Reshaping a minibinder against an Apibacter TNT domain-containing protein

The binder covers a surface made mostly of loops, edged by short stretches of strand, where nonpolar side chains lie among charged ones and exposed backbone. This surface belongs to a TNT domain-containing protein from Apibacter, and the sequence shown may be just one domain of it. All structures and binding effects here are model predictions, and experiments could show something different.

Target: MIPPNGGFIRKYSTVLKLPSKIDRYGGRIENGIFKDTGKYFGIDGASFESRALQNSVKDGFYNKYEILKDLPVVEGKAIPWFGQEGMGGQFLTDQGVSDLIKNGYIKRIN

Starting binder, 94 residues: NKELIKELRELIDMIDKDFDENSKEFKYQLKKLAKKFKKKGYKDYAEIFKVVYDVVEYAEKTKKKDEPTKKNAKRLLKYFKDALKELIEELKKQ

Predicted structure:
Amino acid sequence: MIPPNGGFIRKYSTVLKLPSKIDRYGGRIENGIFKDTGKYFGIDGASFESRALQNSVKDGFYNKYEILKDLPVVEGKAIPWFGQEGMGGQFLTDQGVSDLIKNGYIKRIN
Amino acid sequence: NKELIKELRELIDMIDKDFDENSKEFKYQLKKLAKKFKKKGYKDYAEIFKVVYDVVEYAEKTKKKDEPTKKNAKRLLKYFKDALKELIEELKKQ
């Protein structure tokens, strides 16, 4: 079952700016190349449980990103869901990770 | 706004009591208030009412032994109570 309201308790529009850092669980390897079309990020270093993600993603890819230029996002707290605490800050972008990198909004810093 | 404030205070009272015994009435009031506040232009609060409705529904469908799901719903209700108090104060200014 998918959480309502895009996973947000309440949604706010904001802009992420340098030197902000965000992170994300997600992505895959395609033809030896890391690709990620996901649009949700968390507060850098926040606990896994605060993100309200399914446990299946915990052992997958995890990356940190640095903001390189102003990035409009929707922000808010994650709805408690999937048996997780939630209530952690999250950000939703209008482009996937790979496109954000290509267009110069973020860089992967691990 | 006196009637809406009274309804919001009743909702807070339901949270302060054991909501497991009052969940049908609690959910009914959430749905009713979501419609009222959307009509008055408080779309973001109407969305919170609907989210809380869905989280309570989700918690009810889990077994009583699923403590994390129930505990997490109670945490959201504490946040929601604070949001209701803020909304009441906002309505008083009108």

The binder uses its third and fourth helices. Helix 3 runs past target P4, N5, R10, I79 and W81, while helix 4 lies against target I9, K77, P80, E85 and M87. Each step mutates the binder and compares the result with the template, the best design so far.

Step 1 is Y58H. On helix 3, Y58 rests against target W81 and hydrogen bonds to the backbone of target F82. On this prediction, the mutation would make binding about the same, so the template stays. Histidine keeps the W81 contact without the hydrogen bond, which suggests that the bond contributes little.

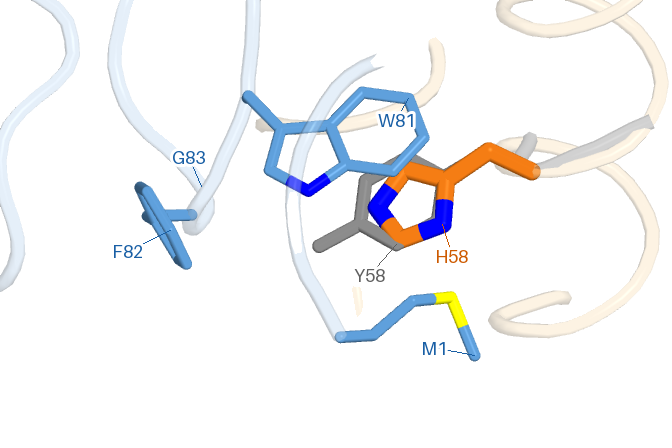
Y58H near target M1, W81, F82 and G83, with the old side chain gray, the new one orange and target residues blue. These views use one predicted model apiece and draw its polar contacts as dashes; the description keeps to bonds found in a majority of the models.

Step 2 makes Y79R on helix 4, where the tyrosine lies against target I9, K77 and M87. The predicted effect is a far looser hold. The variant cannot be placed on the target with confidence. A flexible, positive side chain is probably a poor substitute for a flat ring among nonpolar groups and a lysine.

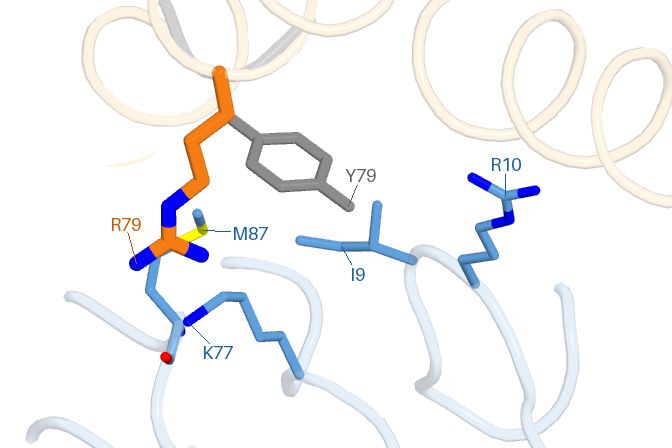
Y79R, laid onto the template's pose, with target I9, R10, K77 and M87.

Step 3 combines D44I/Y58L. D44, on helix 3, forms a salt bridge with target R10, and Y58 meets target W81 and F82. Once both mutations are made, the binder is expected to grip far more loosely than the template does. No reliable pose emerges. Losing the polar partner for R10, the aromatic ring, or both could be responsible.

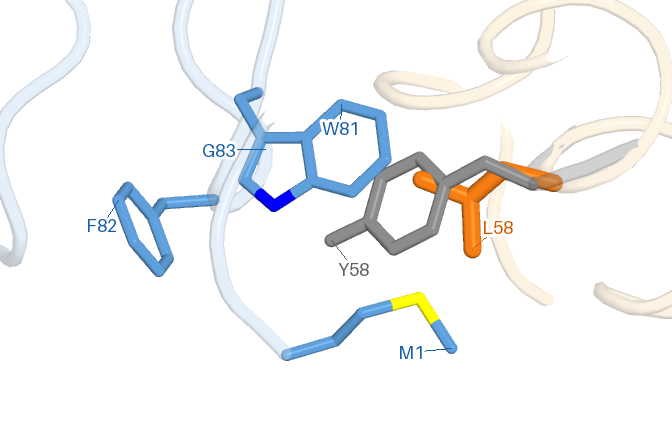
Y58L, laid onto the template's pose, with target M1, W81, F82 and G83.

Step 4 is Y58F/R75A/L76A. Besides Y58 at target W81, this alters two helix 4 residues: R75, salt-bridged to target E85, and L76, nestled against target I9, P80 and M87. On this prediction, binding would be far weaker. The pose is again uncertain. Phenylalanine is a mild change, so the two truncations to alanine are the likelier cause, though neither is isolated here.

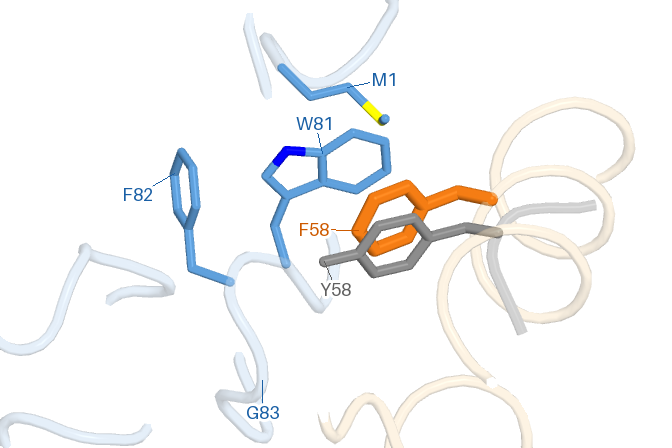
Y58F with target M1, W81, F82 and G83.

Step 5 introduces A83E on helix 4, where the alanine has no lasting contact with the target. The computed hold is tighter, and this design becomes the template. The glutamate forms a salt bridge with target R10. Its length and negative charge apparently let helix 4 reach an arginine that helix 3 already engages.

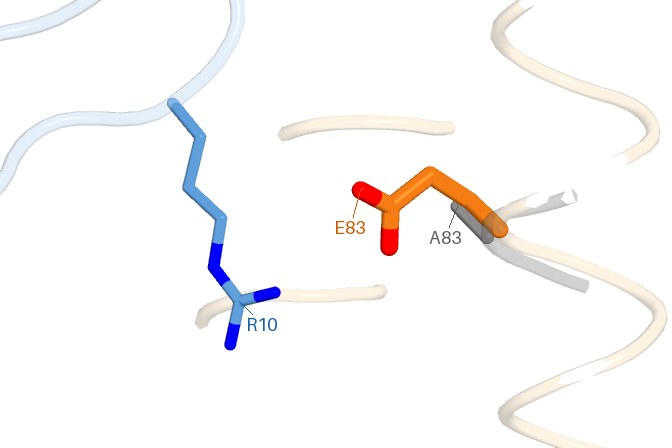
A83E with target R10.

Step 6 pairs R75H/L76W. In the new template R75 only grazes target E85, while L76 sits against target I9, P80 and M87. With these mutations, the binder is predicted to grip far more loosely. H75 hydrogen bonds to E85, and W76 keeps P80 and M87 but loses I9. Binder E90 gains a salt bridge to target R10 as D44 loses its own, and N72 releases the target Q84 backbone. The bulky tryptophan may be pushing the helices out of position.

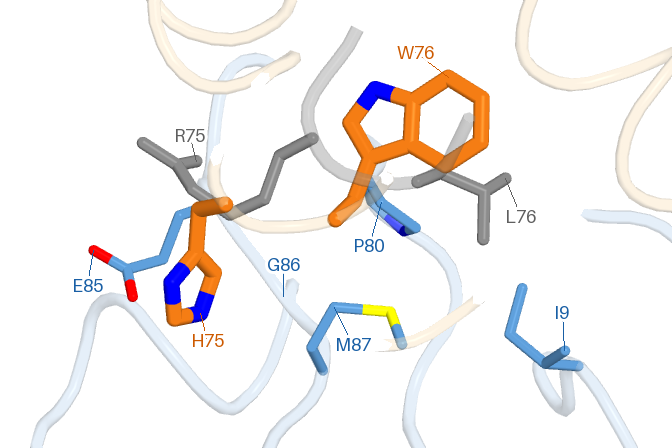
R75H/L76W with target I9, P80, E85, G86 and M87.

Step 7 is I48V/V55Y/N72R. On helix 3, I48 leans on target R10, and V55 brushes target I79, P80 and W81. On helix 4, N72 touches target E85 and hydrogen bonds to the backbone of G83 and Q84. On this prediction, binding would be far weaker. V48 retains R10, and Y55 presses into its neighbors and bonds to the P80 backbone, but R72 finds no stable partner. Losing the asparagine's backbone bonds may outweigh those gains, or the tyrosine may crowd the interface.

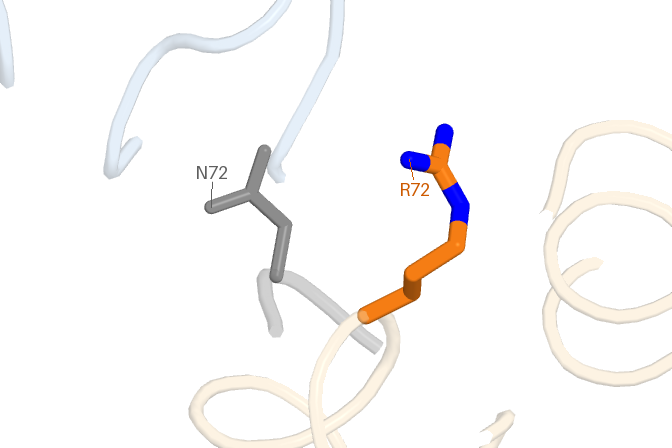
N72R, with the template laid onto the new pose and no target residue close enough to be drawn.

Step 8 makes D54E/P68S. D54 on helix 3 rests on target P4, and P68 on helix 4 skims target G83. The modelled hold is neither tighter nor looser, and the template is kept. Both replacements make the same contacts as before, so these edge positions seem to tolerate modest changes.

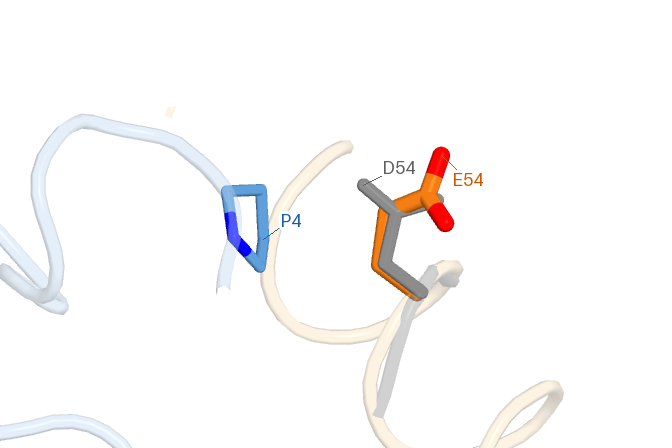
D54E with target P4.

Step 9 combines I48L/R75I. I48 lies along target R10, and R75 has just its marginal contact with target E85. Once these are made, the binder is expected to grip more tightly, and both mutations are carried forward. L48 stays on R10, while I75 settles against target P80 and E85. Binder E47 now engages target N5, R10 and the K11 backbone, although Y58 and N72 each lose a backbone hydrogen bond and L76 leaves target M87. Better nonpolar packing at 75 and the recruitment of E47 are plausible reasons, but the credit belongs to the pair.

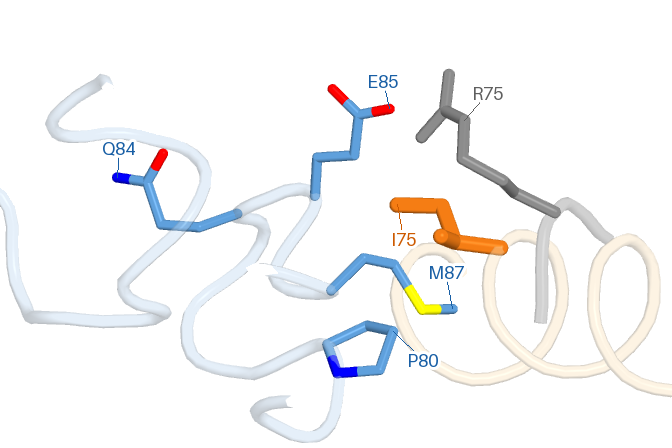
R75I with target P80, Q84, E85 and M87.

Step 10 is V51T, in the middle of helix 3, where the valine contacts target N5, I9 and I79. On this prediction, binding would be essentially no different, and valine stays. Threonine keeps I9 and I79, gives up N5 and hydrogen bonds to the I9 backbone. The new bond may just repay the cost of burying a hydroxyl.

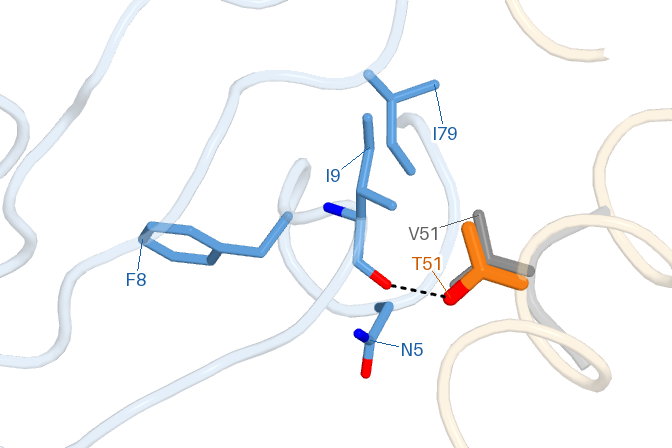
V51T with target N5, F8, I9 and I79.

Step 11 makes L48N/Y58L/L76Y. In this template L48 touches target R10, Y58 touches target M1 and W81, and L76 touches target I9 and P80. The predicted effect is a looser hold. All those contacts survive, and L58 adds target P4 while Y76 adds target I79. However, target R10 loses its salt bridge with D44 and its hydrogen bond with Y79, gaining a bond to the D44 backbone instead. That disturbance may matter more than the added packing.

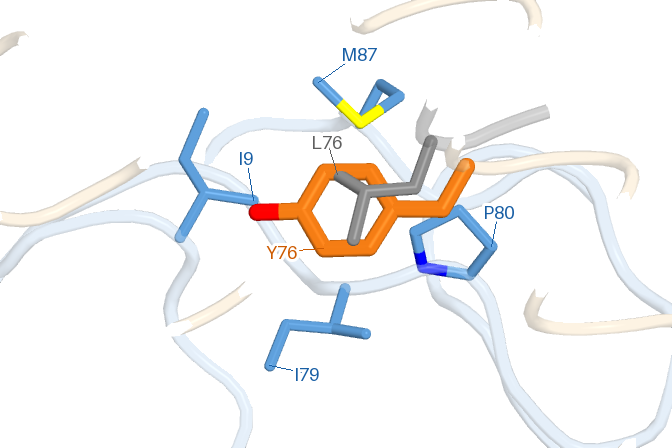
L76Y with target I9, I79, P80 and M87.

Step 12 is V55A/Y58R/K71Q. V55 now rests on target P4, Y58 on target M1 and W81, and K71 of helix 4 hydrogen bonds to the target G83 backbone. With all three made, the binder is expected to grip far more loosely. A55 falls out of contact, R58 trades M1 for P4, and Q71 touches G83 without the hydrogen bond. Binder D54 also leaves P4. Thinner nonpolar cover at this end of the site is one possible cause.

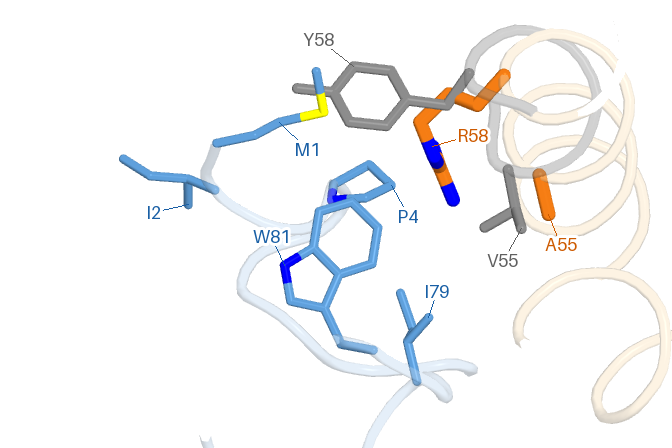
V55A/Y58R with target M1, I2, P4, I79 and W81.

Step 13 pairs E47Y/L48E. E47 hydrogen bonds to target N5 and the K11 backbone, and both residues lie against target R10. On this prediction, binding would be far weaker. Y47 makes no lasting contact. E48 gains a salt bridge to R10, but D44 and Y79 lose their bonds to it. The new charge seems to displace existing partners, while the glutamate's network at 47 disappears.

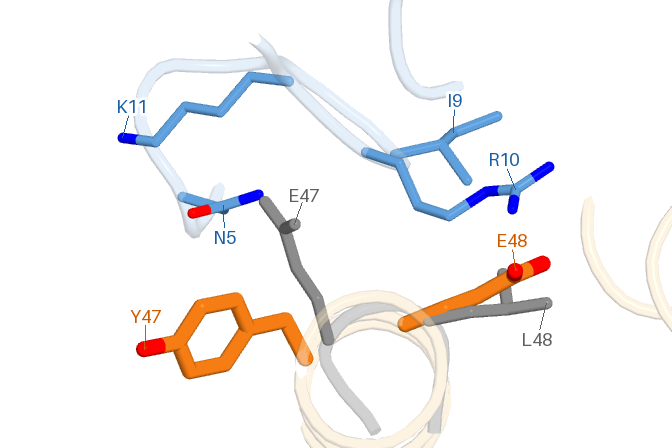
E47Y/L48E with target N5, I9, R10 and K11.

Step 14 makes Y79L. The tyrosine touches target I9, K77 and M87 and, in this template, hydrogen bonds to target R10. The computed hold is far looser. Leucine reaches only M87. Taken with Y79R, this suggests that neither length nor nonpolar character alone replaces the tyrosine's broad ring and hydroxyl.

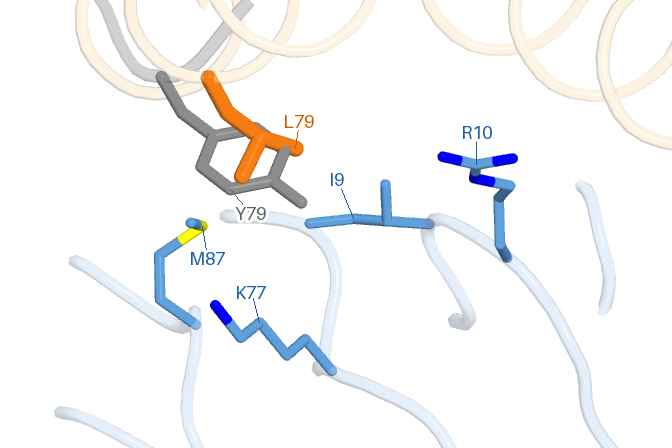
Y79L with target I9, R10, K77 and M87.

Step 15 is L76A, at the leucine that meets target I9 and P80. Once it is made, the binder is predicted to grip far more loosely than the template does. Alanine keeps only P80. Across the interface, D44 and E47 lose their contacts with target R10, and E47 its bond to target N5. The leucine probably both fills space beside I9 and sets how the helices sit.

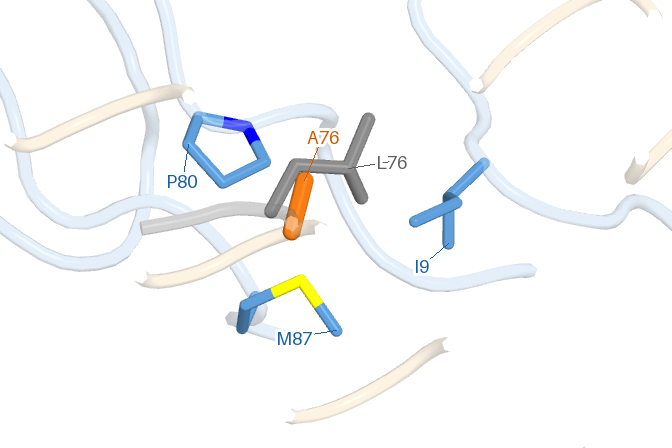
L76A with target I9, P80 and M87.

Step 16 combines E47Y/I75L/L76F. E47 engages target N5, R10 and K11, I75 lies on target P80 and E85, and L76 on target I9 and P80. On this prediction, binding would be far weaker. Y47 keeps only N5, and L75 is left just grazing E85. F76 adds target M87, while binder N72 slips off target P80 and W81. The losses at 47 and 75 could explain the result, as could crowding by the ring at 76.

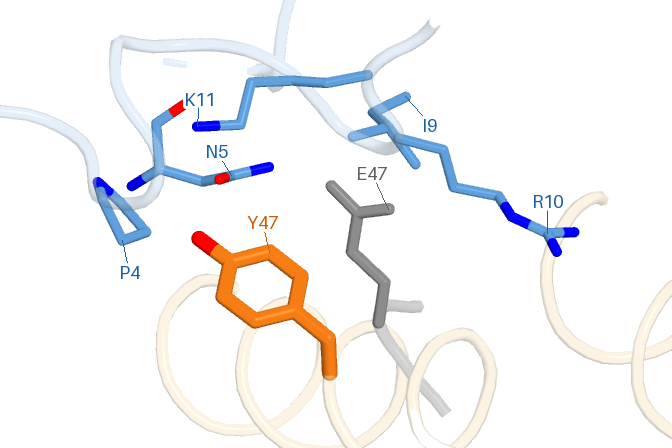
E47Y with target P4, N5, I9, R10 and K11.

Step 17 is D44S/V51T/K78N. D44 is salt-bridged to target R10, V51 touches target N5, I9 and I79, and K78 on helix 4 has no regular target contact. The predicted hold is tighter, and this design becomes the template. S44 hydrogen bonds to target R10 and Y12, T51 bonds to the I9 backbone, and N78 stays clear of the target. Binder N72 gains bonds to the target F82 and Q84 backbone. Since V51T alone changed little, the gain probably needs one or both of the others, with serine offering the more direct explanation.

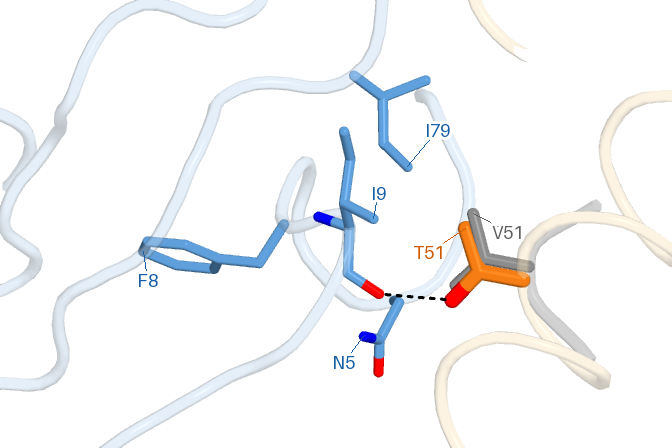
V51T with target N5, F8, I9 and I79.

The design from step 17 is the best overall, carrying D44S/I48L/V51T/R75I/K78N/A83E. It is predicted to bind far better than the starting binder, and its interface is modelled with confidence.

Final binder: NKELIKELRELIDMIDKDFDENSKEFKYQLKKLAKKFKKKGYKSYAELFKTVYDVVEYAEKTKKKDEPTKKNAKILLNYFKDELKELIEELKKQ

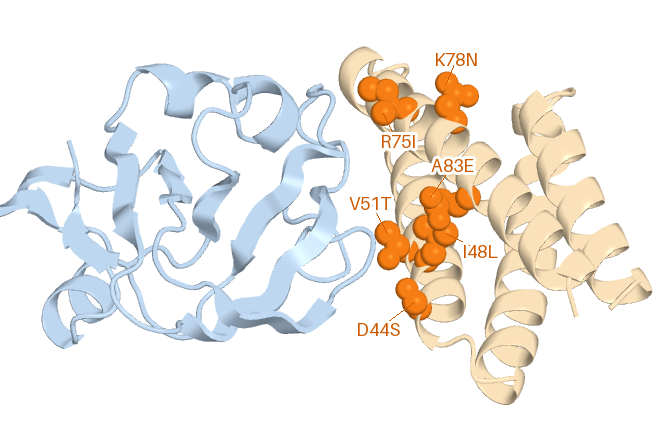
The whole final complex, with the target pale blue, the binder pale orange and side chains that differ from the start as orange spheres.

For this target, the predictions favor a snug nonpolar center on helix 4. Binder Y79 spans target I9, K77 and M87, L76 fits against I9 and P80, and I75 covers P80. The strongest evidence is for tyrosine at 79 and leucine at 76, where single replacements cause large predicted losses. Aromatic rings at 76 also fare poorly, though they appear only alongside other mutations.

Around that center, the predictions favor surrounding target R10 with well-placed partners: glutamates at binder positions 83 and 47, leucine at 48, the Y79 hydroxyl and a small polar residue at 44. They also favor asparagine at 72 for the exposed backbone of target F82 to Q84, valine or threonine at 51, and cover for target P4 and W81 from V55 and a ring at 58. Positions 54 and 68 appear forgiving. The changes to avoid are shrinking or overfilling the center, replacing E47 with tyrosine, and adding a contact that displaces those already in place.